Designing a nanobody against a sigma-70 factor

The target, RNA polymerase sigma-70 factor from Sphingobacteriales, or one domain of it: MFMIQTEFDHIFRTYHAALCVYARGIVNDAHIAEDLVEDVFLNIWQRDDRKKAIVGDWRPFLYISVRNRCYSYLRQYKKTVPVEAIPLSIADEEDMEILYIEINRQVMQALEKLPEQCGKVVRMSYLENLSTSEIASRLGITESTVYNHKKRGISLLKEMLSGAVFYSIIDLLH

The starting nanobody: QVQLVESGGGLVQAGGSLRLSCAASGSISSFRLTGWYRQAPGKQRELVAAIMRRGKTGYADSVKGRFTLSRDNAKNTVYLQMNSLKPEDTAVYYCNVISSGSYWGQGTQVTVSS

Co-folded model of the target and the binder:
Amino acid sequence: MFMIQTEFDHIFRTYHAALCVYARGIVNDAHIAEDLVEDVFLNIWQRDDRKKAIVGDWRPFLYISVRNRCYSYLRQYKKTVPVEAIPLSIADEEDMEILYIEINRQVMQALEKLPEQCGKVVRMSYLENLSTSEIASRLGITESTVYNHKKRGISLLKEMLSGAVFYSIIDLLH
Amino acid sequence: QVQLVESGGGLVQAGGSLRLSCAASGSISSFRLTGWYRQAPGKQRELVAAIMRRGKTGYADSVKGRFTLSRDNAKNTVYLQMNSLKPEDTAVYYCNVISSGSYWGQGTQVTVSS
């Protein structure tokens, strides 16, 4: 009858970036991928039916929903897609965990190559999930200076990372 | 850190209109999601309107057709136009944004008298 309350903002923040990476791998277009992921989130939220509350883990439900939306898009708008570019079997929870680990590995490698000050700020934002004000306080610098270091670090990461990896993390670095 | 300031709440008769504003300290075009939530006494907080970064909007069934969400990037402000208000719309309305984290305003009271 009553599901464990999980606020929409928490679910969105937790899964949005990873789902965009996953969708990008299916449709091979970052903007279409984000559009499709947004469709899934809006659909889930607008179904205000407590009897359809998801029992258990939101992660598999979200990934299946995004995959199905991507396949629907491809069937409707692209008639020819290379078989190797579209996974025919559905990625399960283990495959998604491997993807998250690989994204983190690539980001960690790129972070090591950043100049010291912008690297420090970007690492605190990404690894410690600290806000601009928290970083400013801890480092004893202004929020404006934190913003400038982030902006430079993000620009350098864009050069070092593949578009799919960069796209998956850009919102987490703001 | 994103700071949010809501305004525009108040007392209105059923059938009336109000426009809520949410002014943000950061660029609203960079937010992954901006939403309006409401919480009536004794009820759970619910999302009533949302706009995604790419501009898609959504509305709860209870407000669809009556509420319109818009944004003004130049003023870093998101608006919720509420028309044909009903007593059941009475609640505290909260602005929420998702960027690097989840940020909330202090809330603004909307009271609709019959």

The site is mostly helical. The target offers hydrophobic side chains, including Phe8, Phe12, Leu42 and Trp45, alongside acidic Glu7, Asp9, Glu34, Asp35, Glu38 and Asp39. All structures and binding effects here are computed, not observed. Numbering runs sequentially along each chain rather than following an antibody scheme, and every substitution is in the binder.

Problem. Tyr103, in CDR3, has no steady target contact. Should glutamine in its place be avoided?

Solution. Not necessarily; it is predicted to be neutral. Glutamine finds no partner either, though the pose shifts and binder Tyr37 and Arg45 lose their bonds to target Asp9 and Glu7. Only improvements are carried forward, so the starting design stays.

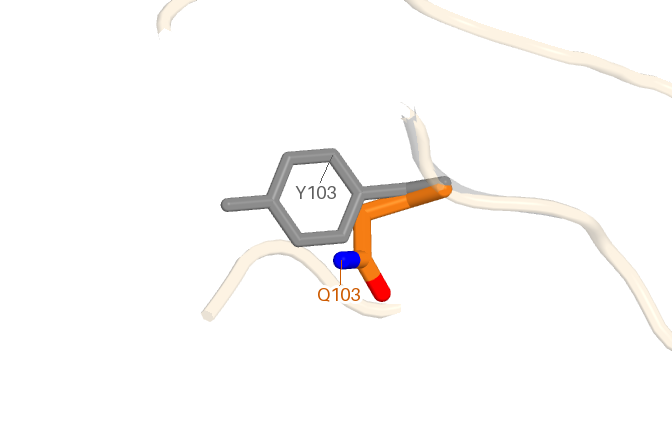
Glutamine (orange) in place of Tyr103 (gray, overlaid on the new pose), with no target residue (blue elsewhere) near enough to draw. Dashes in these pictures mark polar contacts in a single prediction; the text follows the consensus of the predictions, so the two can differ.

Problem. Arg32, in CDR1, rests against target Phe12 and His16. True or false: serine in place of Arg32, with leucine in place of the unengaged Tyr103, would favor binding.

Solution. False; predicted binding is essentially unaffected. Serine keeps only the Phe12 contact and leucine makes none, suggesting that the long arginine is dispensable.

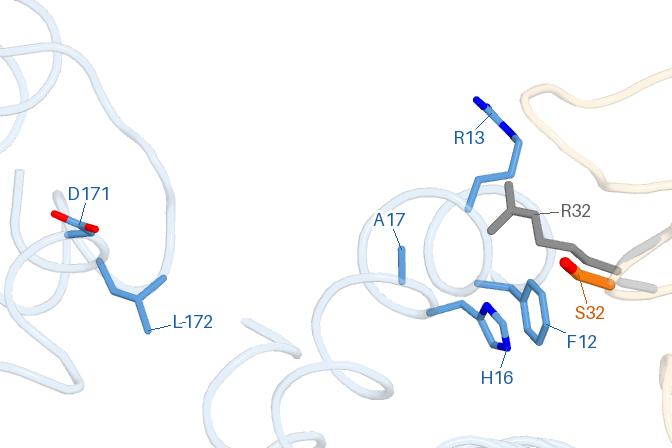
Serine in place of Arg32, near target Phe12, Arg13 and His16.

Problem. Leu33, in CDR1, touches target Phe8 and Phe12. Arg54, in CDR2, lies against target Glu34 and bonds to His31, Asp35 and Glu38. True or false: isoleucine in place of Leu33, with proline in place of Arg54, would outperform the best design so far.

Solution. False; it is predicted to underperform badly, and no reliable pose emerges. Proline cannot donate a backbone hydrogen bond, a plausible cause, but isoleucine may share the blame.

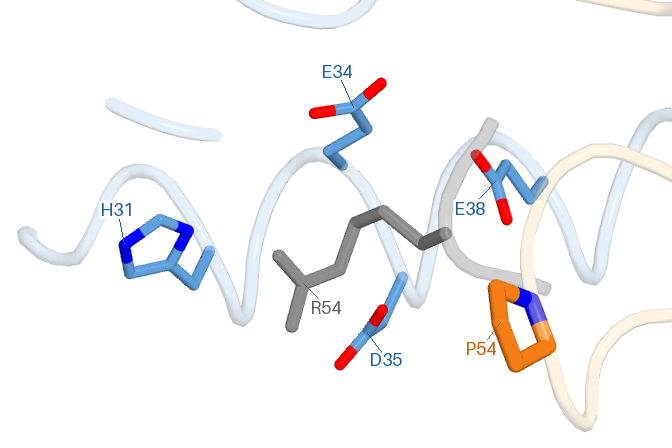
Proline in place of Arg54, overlaid on the earlier pose beside target His31, Glu34, Asp35 and Glu38.

Problem. Ser99, in CDR3, has no lasting target partner. Would weaker binding be predicted with aspartate in its place?

Solution. No, comparable binding is predicted, probably because aspartate also stays unengaged.

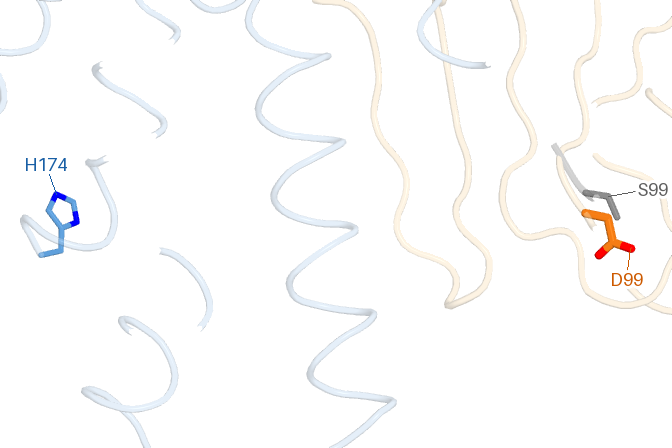
Aspartate in place of Ser99, near target His174.

Problem. Lys56, in CDR2, forms a salt bridge with target Asp39 and a hydrogen bond to the Asp35 backbone. Should arginine in its place be avoided?

Solution. Not necessarily; the computed effect is neutral. Arginine loses the hydrogen bond but keeps the bridge and leans on target Asp39 and Leu42. Either positive residue seems to serve.

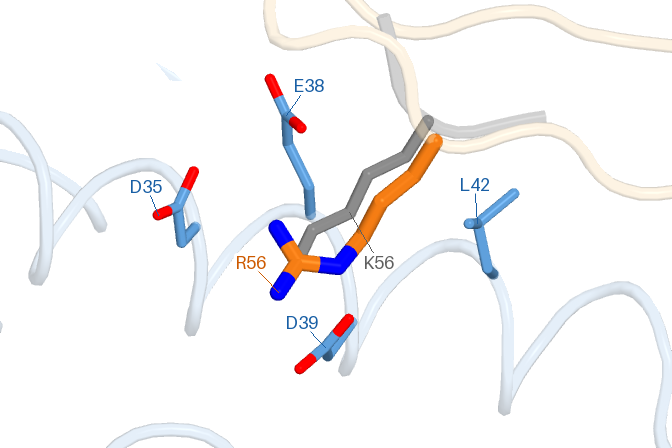
Arginine in place of Lys56, near target Asp35, Asp39 and Leu42.

Problem. Ser100, in CDR3, makes no persistent target contact. True or false: asparagine in its place would favor binding.

Solution. False; modelled binding hardly changes, presumably because asparagine gains no contact.

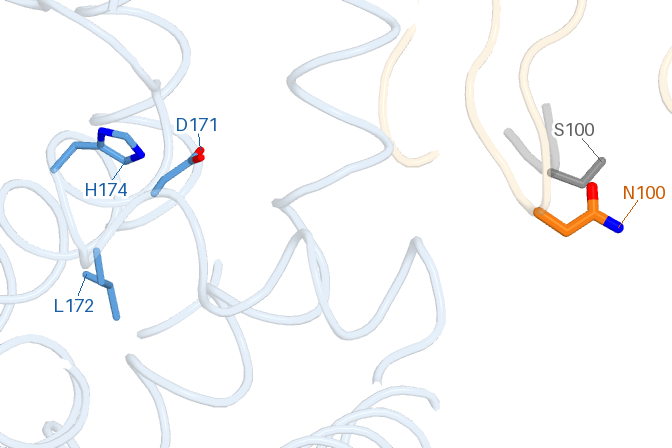
Asparagine in place of Ser100, near target Asp171, Leu172 and His174.

Problem. In CDR2, Arg53 forms a salt bridge with target Glu34, while Gly58 grazes target Leu42, Trp45 and Gln46. True or false: tryptophan in place of Arg53, with serine in place of Gly58, would outperform the best design so far.

Solution. False; it is expected to bind far less well, with no dependable pose. Losing the charge pair, crowding position 58, or both could be responsible.

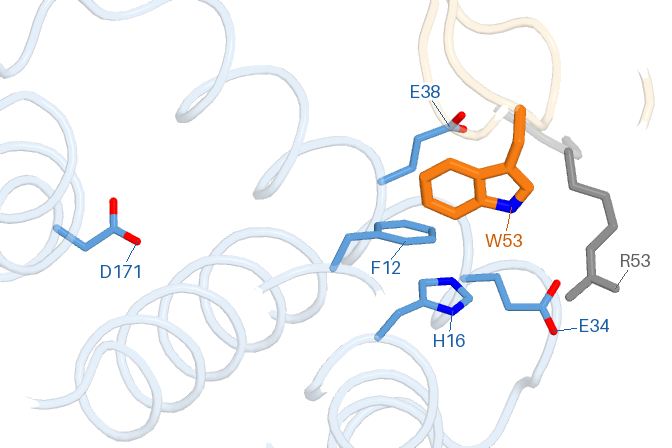
Tryptophan in place of Arg53, near target Phe12, His16, Glu34 and Glu38.

Problem. Lys56 bonds to target Asp35 and Asp39, and Tyr59, also in CDR2, brushes target Trp45 and Gln46. Would weaker binding be expected with glutamate in place of Lys56 and leucine in place of Tyr59?

Solution. Yes, much weaker binding is predicted, and the binder cannot be placed with confidence. Repulsion between glutamate and the target's aspartates is a likely cause, though leucine's share is unknown.

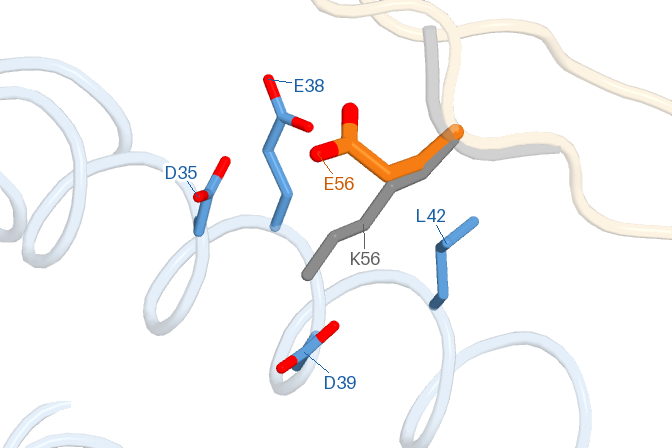
Glutamate in place of Lys56, overlaid on the earlier pose beside target Asp35, Glu38 and Asp39.

Problem. Met52, in CDR2, sits against target Phe12, Glu38 and Leu42, while Thr34, in CDR1, has no steady partner. Should phenylalanine in place of Met52, with isoleucine in place of Thr34, be avoided?

Solution. No, the pair boosts predicted binding, and both substitutions are carried forward. Phenylalanine keeps methionine's contacts and adds target Phe41, while isoleucine makes none. Binder Tyr59 gains a backbone hydrogen bond to target Gln46, and binder Arg45 loses its salt bridge. The ring plausibly fills the hydrophobic patch better, but neither substitution is tested alone.

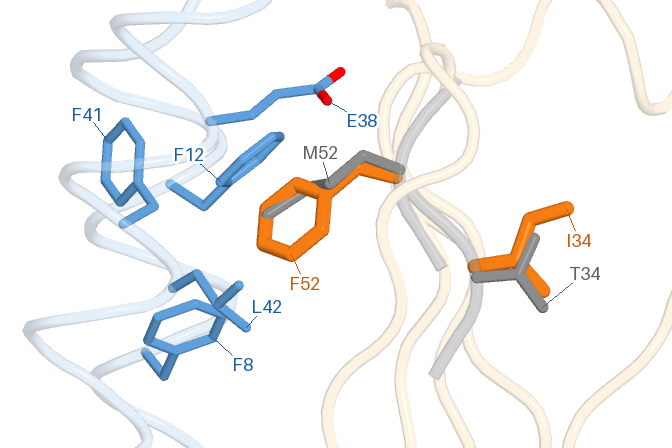
Phenylalanine in place of Met52 and isoleucine in place of Thr34, with target Phe12, Glu38, Phe41 and Leu42.

Problem. Gly58 still skims target Leu42, Trp45 and Gln46, and Tyr59 now bonds to Gln46. True or false: relative to the best design so far, glutamine in place of Gly58, with phenylalanine in place of Tyr59, would favor binding.

Solution. False; predicted binding falls sharply. Glutamine meets target Trp45 and Gln46, but position 59 loses its backbone bond and binder Ala50 parts from Trp45. A side chain at 58 may wedge the surfaces apart, although the two effects cannot be separated.

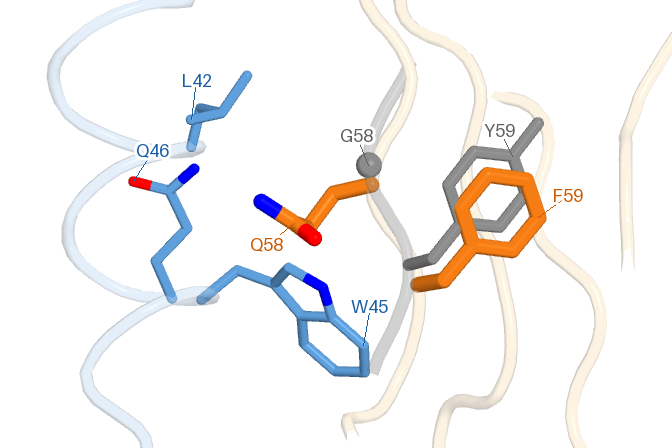
Glutamine in place of Gly58 and phenylalanine in place of Tyr59, near target Leu42, Trp45 and Gln46.

Problem. Arg54 still spans target His31, Glu34, Asp35 and Glu38, with a salt bridge to Asp35. True or false: serine in its place would outperform the best design so far.

Solution. True, it is predicted to bind better, and serine is carried forward. The salt bridge goes, but both backbone and side chain now hydrogen-bond to target Glu38. A short, well-placed hydroxyl may cost less to immobilize than a flexible arginine.

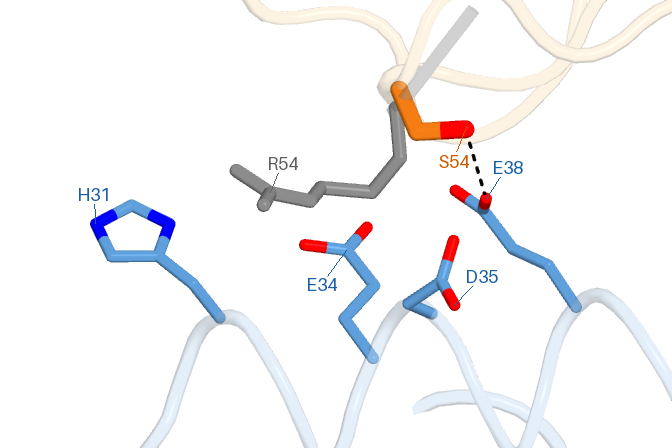
Serine in place of Arg54, near target His31, Glu34, Asp35 and Glu38.

Problem. Neither Ser29, in CDR1, nor Ser99 steadily touches the target. Would weaker binding be predicted with alanine in place of Ser29 and threonine in place of Ser99?

Solution. No, similar binding is expected. Neither newcomer engages the target, and binder Arg32 loses a hydrogen bond to target His16 at little apparent cost.

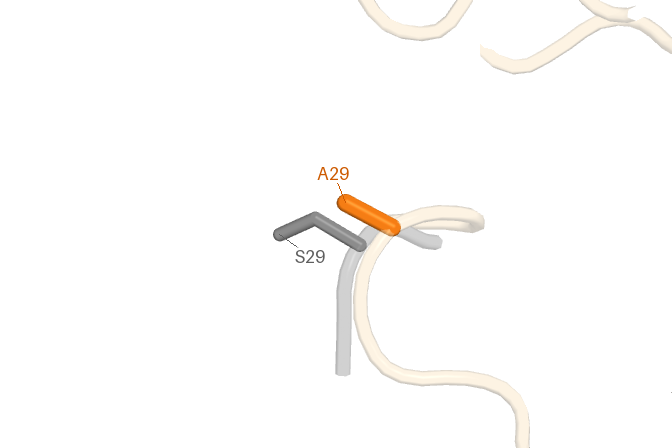
Alanine in place of Ser29, with no target residue close enough to show.

Problem. Ser54 holds target Glu38 through backbone and side chain. Should glycine in its place be avoided?

Solution. Yes, computed binding drops. Glycine keeps only the backbone bond, while binder Arg53 and Lys56 lose hydrogen bonds to target Glu38 and Asp35. The missing hydroxyl and a looser loop may both contribute.

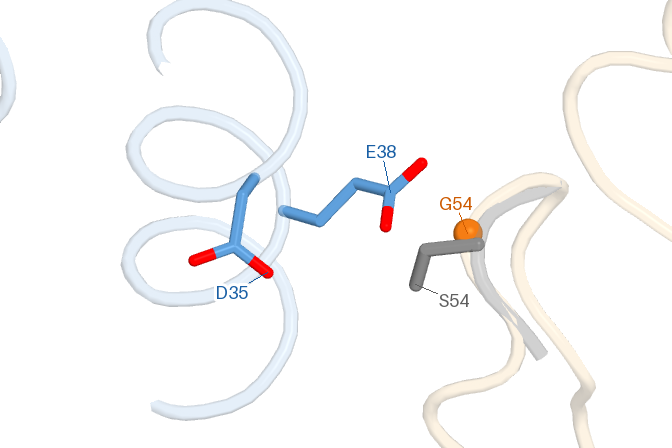
Glycine in place of Ser54, near target Asp35 and Glu38.

Problem. Ser54, bonded to target Glu38, faces an acidic stretch. True or false: lysine in its place would favor binding.

Solution. False; it is predicted to disfavor binding. Lysine reaches target His31 and Glu34 and keeps the backbone bond, but Glu38 loses its bonds to the hydroxyl and to binder Arg53. Geometry apparently matters more here than positive charge.

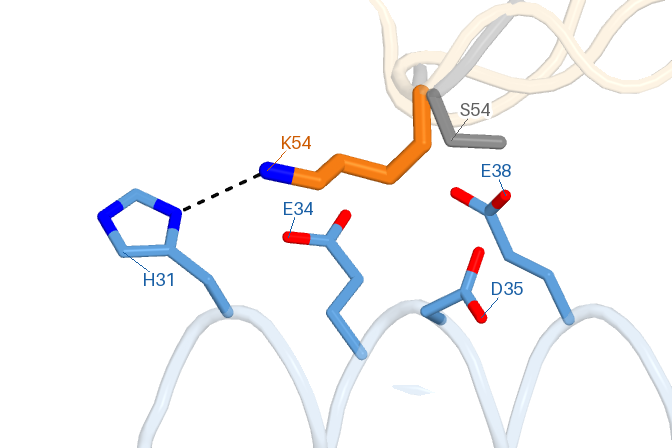
Lysine in place of Ser54, near target His31, Glu34 and Glu38.

Problem. Ser54 offers target Glu38 a neutral hydroxyl. True or false: aspartate in its place would outperform the best design so far.

Solution. False; modelled binding is far worse, with no trustworthy pose. The carboxylate probably repels target Asp35 and Glu38.

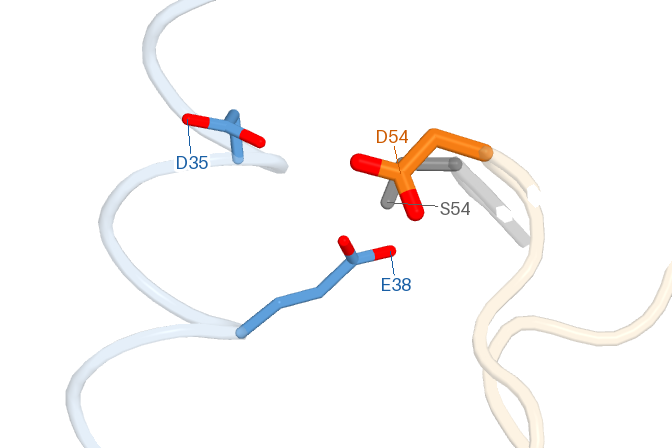
Aspartate in place of Ser54, overlaid on the earlier pose beside target Asp35 and Glu38.

The best design overall has isoleucine in place of Thr34, phenylalanine in place of Met52 and serine in place of Arg54. It is predicted to bind far better than the start, with a confidently modelled interface.

Its sequence: QVQLVESGGGLVQAGGSLRLSCAASGSISSFRLIGWYRQAPGKQRELVAAIFRSGKTGYADSVKGRFTLSRDNAKNTVYLQMNSLKPEDTAVYYCNVISSGSYWGQGTQVTVSS

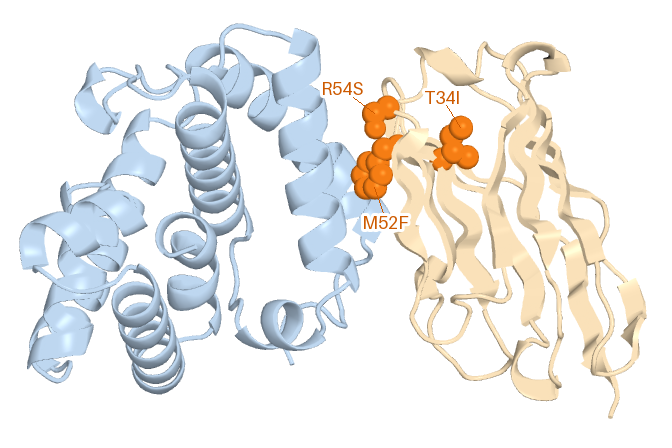
The final complex, with the target pale blue, the binder pale orange and the substituted side chains as orange spheres.

The predictions favor a binder that covers the target's hydrophobic patch with Leu33, Leu47, Ala50, Ile98 and an aromatic residue at 52, tested only alongside Ile34. Binder Tyr37, Ser102 and Trp104 hold target Asp9. Facing the acidic stretch, the favored residues are positive at 53 and 56, with a small, neutral hydrogen-bond donor, serine, at 54.

Substitutions tried at binder positions 29, 32, 99, 100 and 103 change little. The predictions disfavor aspartate, glycine or a long basic side chain at 54. Less certainly, since these come from paired substitutions, they also disfavor proline at 54, tryptophan at 53, an acid at 56 and added bulk at Gly58.